# Reading a minibinder interface on a Fibrobacter PglD N-terminal domain-containing protein

The starting design is a 92-residue minibinder that lays its first strand alongside a strand of its target, a PglD N-terminal domain-containing protein from Fibrobacter.

Target sequence: MAKEIAEAMGVFERIAFLDDSFLACHPEQATRVEGSMADLPKFAVDYRYGFVAIGNPELRRKLTEQLLQNNMTPATLVHPTAYVSPSAKLEQGCCIEPNATVQTGATLGTATFVASGAVVRHNATVGDFSHIDCNAVVQTGAVVPAATKVACNSVFNKV

Starting binder: NDLLIIAGRDYTLAEARRHRRRARRLLRRARRRARRRGRSRPSLEIREAEVTEIRDADGNVVGERIIMEIFVSDLDPDLLAEVLEFARDMAS

Folding the sequences together gives this model.
Amino acid sequence: MAKEIAEAMGVFERIAFLDDSFLACHPEQATRVEGSMADLPKFAVDYRYGFVAIGNPELRRKLTEQLLQNNMTPATLVHPTAYVSPSAKLEQGCCIEPNATVQTGATLGTATFVASGAVVRHNATVGDFSHIDCNAVVQTGAVVPAATKVACNSVFNKV
Amino acid sequence: NDLLIIAGRDYTLAEARRHRRRARRLLRRARRRARRRGRSRPSLEIREAEVTEIRDADGNVVGERIIMEIFVSDLDPDLLAEVLEFARDMAS
């Protein structure tokens, strides 16, 4: 059976083929871009935004990079009950879940998840592809490394 | 706005069946709303881009690894919220 890595590469091939902007500038290559849409539904040819809802950080990184290579913008999704300070800086592809809080001056790296009820406190920095799990707290000024999961109900306090 | 959501993880057979049922319900609702508005294009499509069986030591299928591609276009805000909740539940 195909392994998850090989299967993810199959998705990558479809996405990567669609991201060739040089092909879009040439009539024959525009046709090849249309042809590679045979792996994607025709209605998807002009999709400009993507979101990777994958818990595994290495696969989430790989798929996020495929979105970017395909000229798609990783969308940042913020639940209406979440609070995100106007001065917080969120990179692309983040997800801020119900009742989560991102406080003043905090920075969230690419494709970072802040799960339900979690709090990223003032001036904290969360690295790319990280996951601040349910009801976790990243303390004021703390720095979460890339691809790090802060477990549910825990407190992260490292600089 | 058109959005491609990629979601998935390893599931028990029961979880996979539940997620497929929810996907079908969302698809029916989206298609019904699209027909009311006279649209011929899908506002929601869901594809299983990868499906791999998970087996125990005896070779019995005990789960599935599923990656779904969810294509969203012009979906009502309430249904979009449900689709996003679905994608989050799949990732959890």

Binder Leu4 and Ile6 make backbone hydrogen bonds with target Tyr49, Phe51 and Ala53, extending the sheet. Binder Pro42, Glu45, Arg47, Phe71 and Val72 meet the target loop running from Asp39 to Tyr47, while Arg88, on the binder's second helix, forms a salt bridge with target Glu97.

The structures and binding effects described here, however plausible, are computed rather than measured. Each mutant is compared with the parent sequence, meaning the best design up to that point.

## 1. R47K+R88A

Predicted binding is weaker. Binder Lys47 fails to keep the arginine's hydrogen bond to the backbone of target Asp39, and Ala88 gives up the salt bridge to Glu97. Packing on target Phe43 also thins as the pose shifts. Either mutation could be responsible.

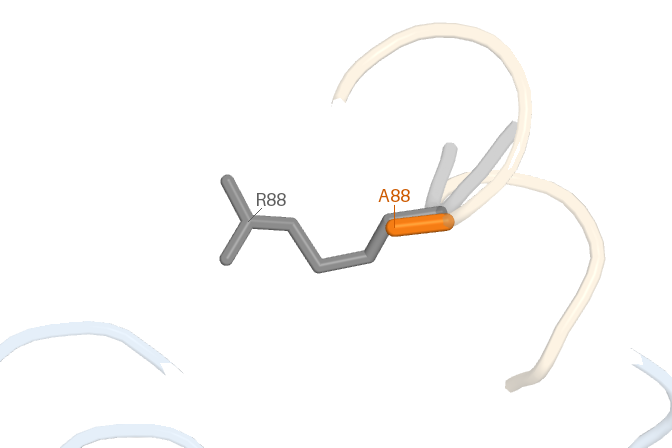
R88A, with the old side chain gray and the new one orange; target residues, blue in the close-ups, are too distant to appear here. Dashes in these pictures mark polar contacts in a single prediction; the text goes by what most predictions agree on, which may be fewer bonds.

## 2. L4V

This mutant is expected to be a weaker binder. Valine keeps the strand pairing and the contact with target Met72, and adds Tyr47. However, the binder resettles, and its Pro42, Glu45 and Arg47 lose their original loop contacts. The shorter, branched side chain may seat the strand differently.

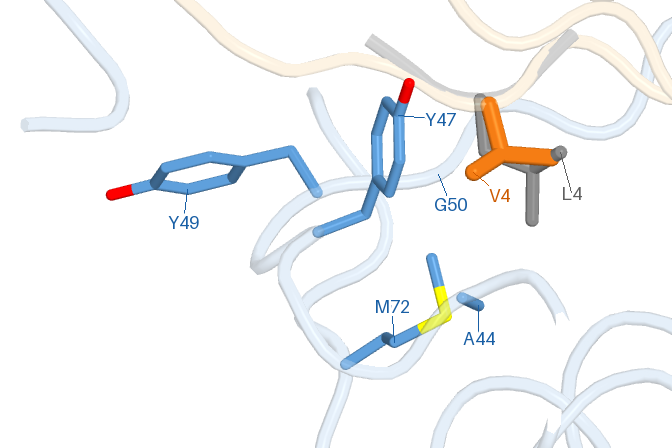
L4V beside target Ala44, Tyr47, Tyr49, Gly50 and Met72.

## 3. A7V+T52G

Predicted binding is reduced. On the first strand, Val7 rests against target Ala53, which alanine only grazed, but the salt bridge to target Glu97 disappears. Binder position 52 has no persistent contact either way, though glycine there could loosen the second strand.

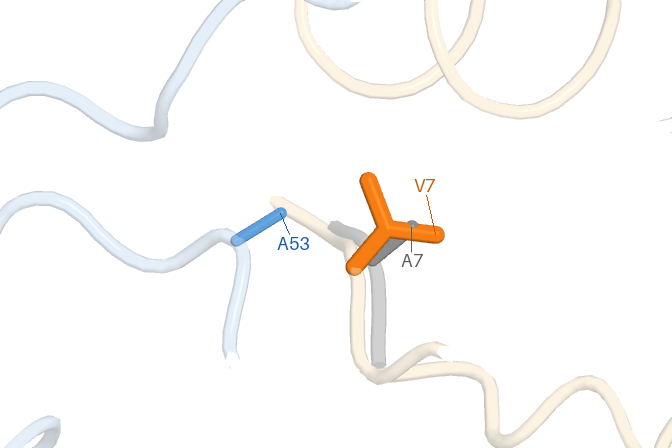
A7V next to target Ala53.

## 4. I67Y+S73Y

The pair weakens predicted binding. Both third-strand positions gain contacts where they had scarcely any: Tyr67 reaches target Phe17, Phe22, Ile54 and Leu59, and Tyr73 hydrogen-bonds to target Tyr47. Meanwhile, binder Pro42, Glu45 and Arg47 lose their holds on the target loop, so accommodating the rings may cost more than it returns.

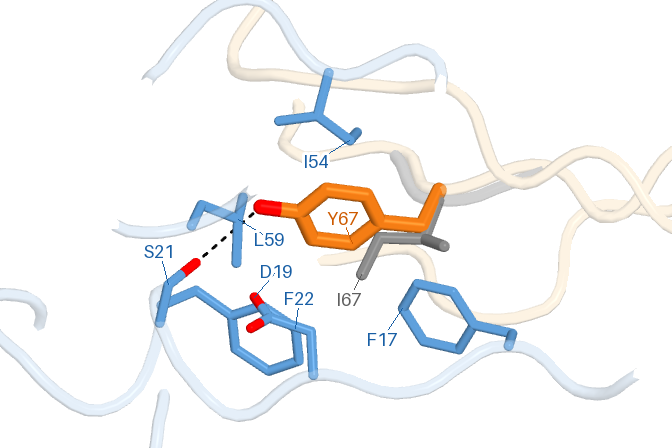
I67Y among target residues including Phe17, Phe22, Ile54 and Leu59.

## 5. D2K+I6F

Predicted binding is stronger, and this becomes the parent sequence. Binder Lys2 keeps the contact with target Tyr47 and adds a salt bridge to Asp46. Where Ile6 offered backbone pairing, Phe6 also fills a hydrophobic pocket lined by target Met37, Val52, Leu63 and Leu67. Both changes make chemical sense, but this mutant cannot apportion the credit.

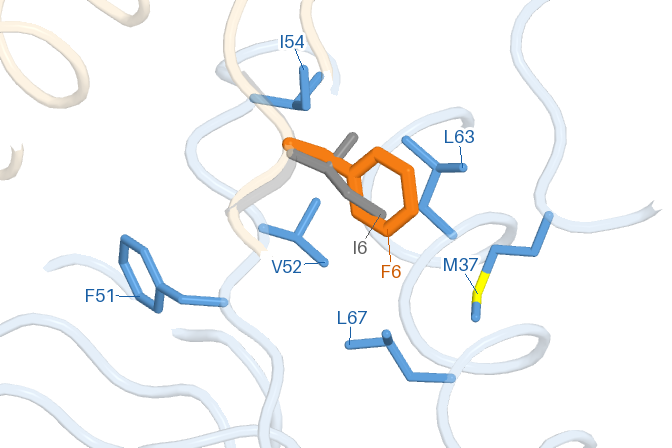
I6F surrounded by target Met37, Phe51, Val52, Ile54, Leu63 and Leu67.

## 6. F6A

Predicted binding is far weaker. Alanine preserves the backbone bonds to target Phe51 and Ala53 but vacates the pocket, and binder Val72 loses its bond to target Tyr47. Strand pairing apparently cannot make up for the missing hydrophobic burial.

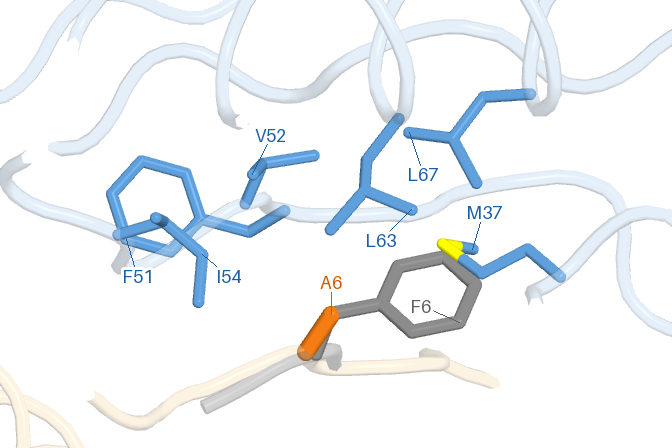
F6A at the site formed by target Met37, Phe51, Val52, Ile54, Leu63 and Leu67.

## 7. R9G

Predicted binding improves, and Gly9 is carried forward. The first-strand arginine had no lasting target contact, and glycine merely brushes target Ile54. In the adjusted pose, binder Ile67 meets target Leu63, although the Val72 hydrogen bond is lost. Removing a bulky side chain may help the binder settle, but the contacts offer no firm explanation.

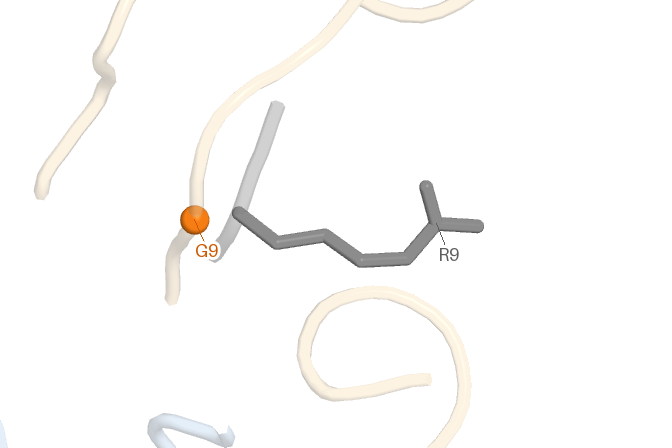
R9G, with no target residue near enough to be drawn.

## 8. R41Q

This is expected to be a stronger binder, and Gln41 joins the parent sequence. The loop arginine only skimmed target Phe43, and glutamine has no stable partner. The benefit looks indirect: binder Gly8 now pairs with the backbone of target Ala53, and Val72 regains its bond to target Tyr47.

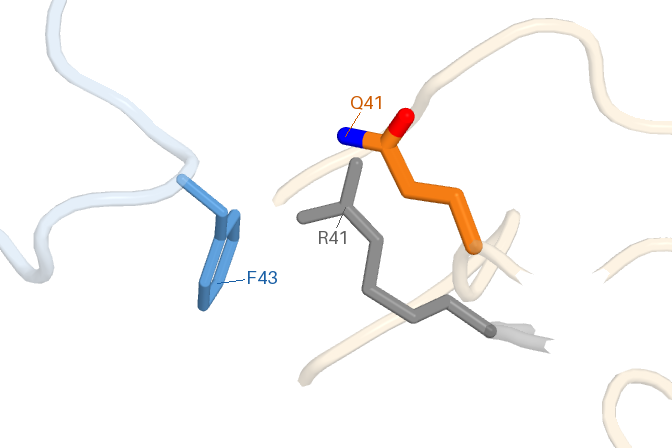
R41Q near target Phe43.

## 9. V72F

Predicted binding is reduced. This third-strand position loses its backbone hydrogen bond to target Tyr47, which the phenylalanine hardly touches. The larger ring probably disturbs the local fit, and a new contact between binder Arg65 and target Leu59 does not compensate.

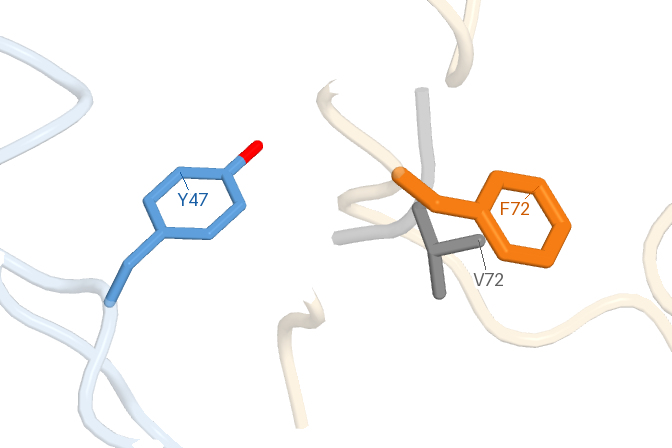
V72F beside target Tyr47.

## 10. E45M

Predicted binding is essentially unchanged, so Glu45 stays. Either side chain lies against target Phe43 from the second strand, suggesting that this contact needs no charge. A few contacts elsewhere lapse, including the salt bridge to target Asp46, without evident net cost.

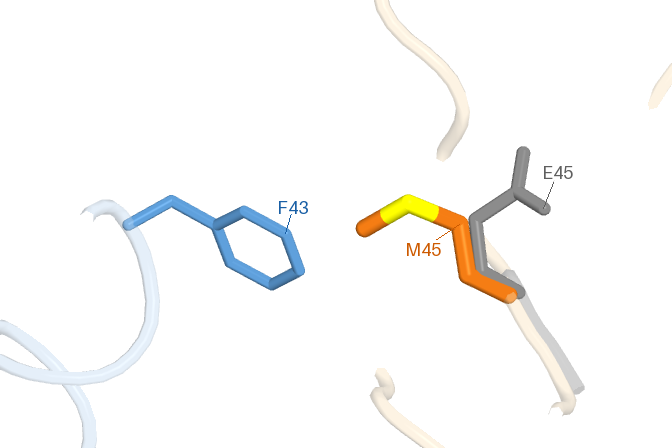
E45M against target Phe43.

## 11. V72T

The mutant is expected to bind about as well as the parent sequence, which is retained. Threonine resembles valine in size and branching and, unlike phenylalanine, preserves the backbone bond to target Tyr47. The salt bridge to target Asp46 again drops out with little apparent effect.

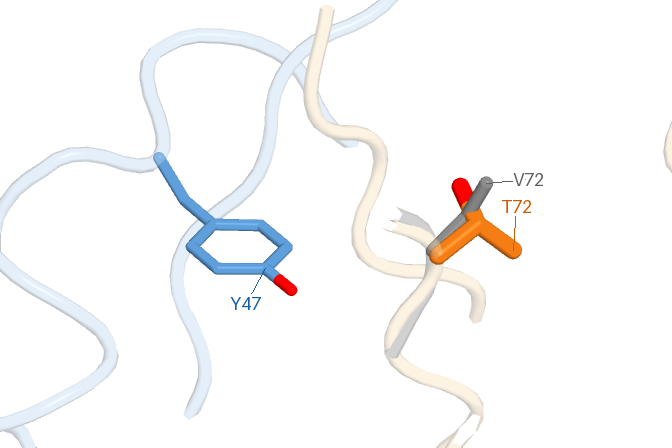
V72T beside target Tyr47.

## 12. I5F

Predicted binding is much weaker. This first-strand position still contacts target Phe51, but binder Gly8 and Val72 lose their hydrogen bonds to target Ala53 and Tyr47. A ring suits neighbouring position 6, whereas here, on the strand's opposite face, it plausibly wedges the partners apart.

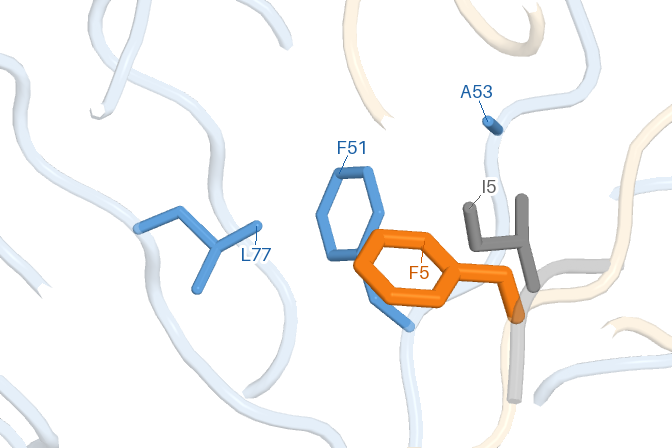
I5F with target Phe51, Ala53 and Leu77.

## 13. K2F

A weaker binder is predicted. Phenylalanine still touches target Asp46 and Tyr47 but cannot form the salt bridge. Since mutants 10 and 11 tolerate losing that bridge, the cost may lie more broadly in replacing a positive charge with a nonpolar ring beside an acid.

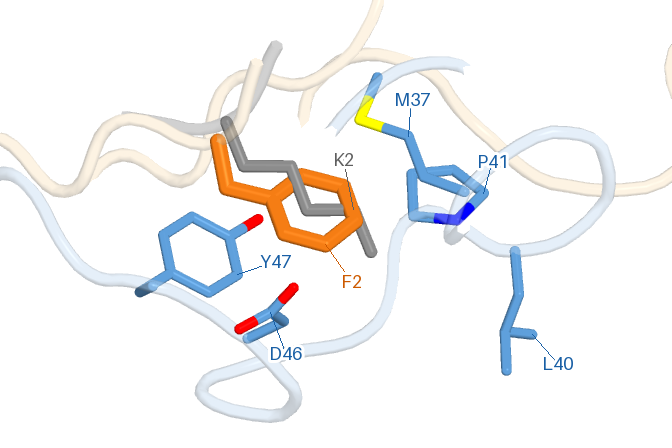
K2F with target Asp46 and Tyr47, along with Met37, Leu40 and Pro41.

## 14. Q41W+L84Y

Together these reduce predicted binding. Trp41, like glutamine, finds no regular target partner. On the second helix, Leu84 only grazed target Leu77, while Tyr84 contacts Leu77 and Cys95 and hydrogen-bonds to Glu97. Yet the backbone bonds of binder Gly8 and Val72 are lost, which may outweigh those gains. Neither mutation is tested alone.

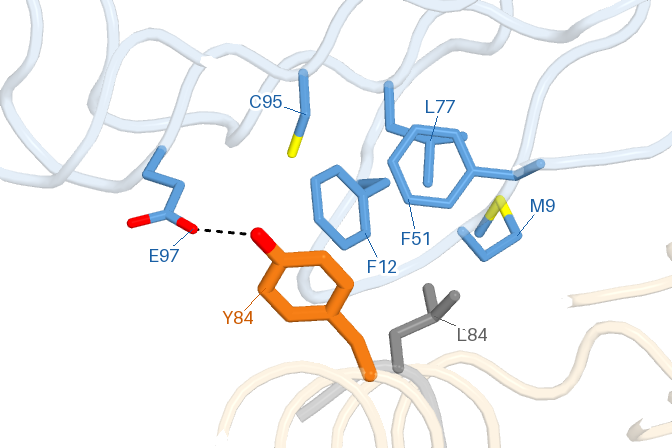
L84Y among target residues including Phe51, Leu77, Cys95 and Glu97.

## 15. L80F

Predicted binding stays about the same, and Leu80 is kept. Neither residue at this second-helix position consistently touches the target, which fits the neutral result.

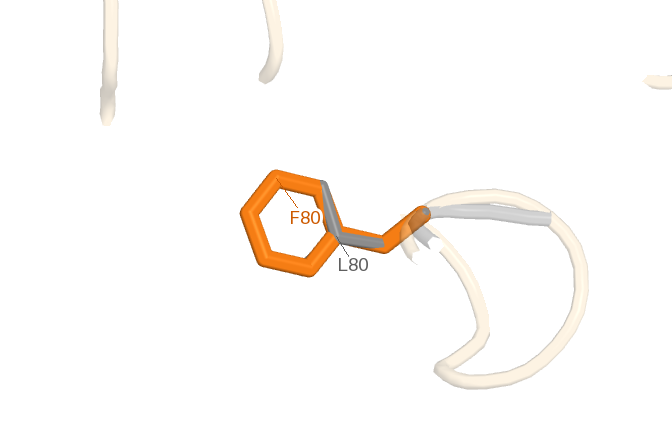
L80F, with no target residue within drawing distance.

## 16. I67M+R88K

This mutant is expected to be a far weaker binder. Met67 exchanges target Leu59 for Met37 and Leu63, while Lys88 touches target Cys95 and Glu97 without forming arginine's salt bridge. Several contacts with the target loop also go. Both mutants that replace Arg88 fare worse, hinting that its reach and forked charged tip matter, but each carries a second mutation.

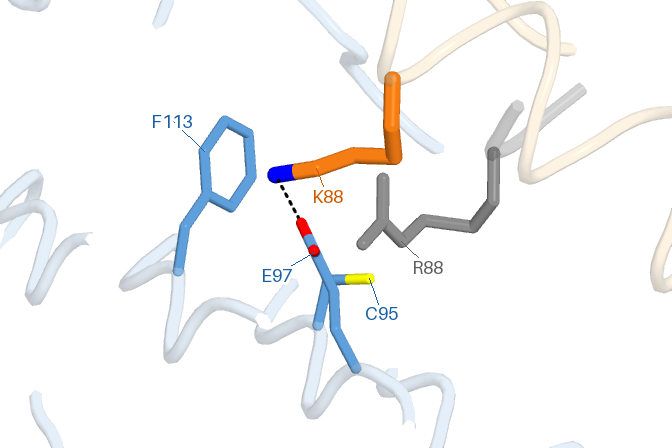
R88K near target Cys95, Glu97 and Phe113.

## The final design and what the target favors

The best design is mutant 8, carrying D2K+I6F+R9G+R41Q. Its predicted binding is far stronger than that of the starting design, and its interface is modelled with confidence.

Final binder: NKLLIFAGGDYTLAEARRHRRRARRLLRRARRRARRRGRSQPSLEIREAEVTEIRDADGNVVGERIIMEIFVSDLDPDLLAEVLEFARDMAS

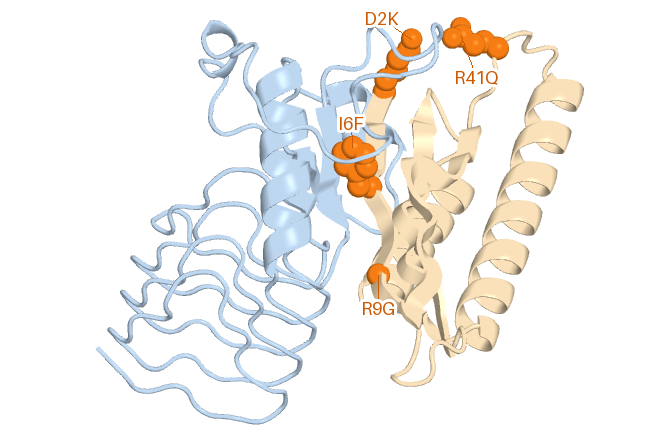
The final complex, with the target pale blue, the binder pale orange and the side chains that differ from the start as orange spheres.

The predictions favor a binder strand whose positions 4, 6 and 8 pair with the backbone of target Tyr49, Phe51 and Ala53. Position 6 wants a large hydrophobic side chain, here phenylalanine, for the pocket formed by target Met37, Val52, Leu63 and Leu67. Along the same strand, leucine is preferred to valine at 4, isoleucine is strongly preferred to phenylalanine at 5, and lysine at 2 suits target Asp46. At the margins, glycine at 9 and glutamine at 41 do better than arginines that scarcely engage the target.

Around that strand, the favored models hold the target's Asp39 to Tyr47 loop with binder Arg47, Phe71, glutamate or methionine at 45, and a small branched residue at 72. They also keep binder Ile67 against target Leu59 and Arg88 paired with target Glu97, though neither contribution is isolated. The main thing to avoid is added bulk that comes with lost backbone hydrogen bonds or a looser grip on the loop, since such mutants are predicted to bind more weakly even when they gain side-chain contacts.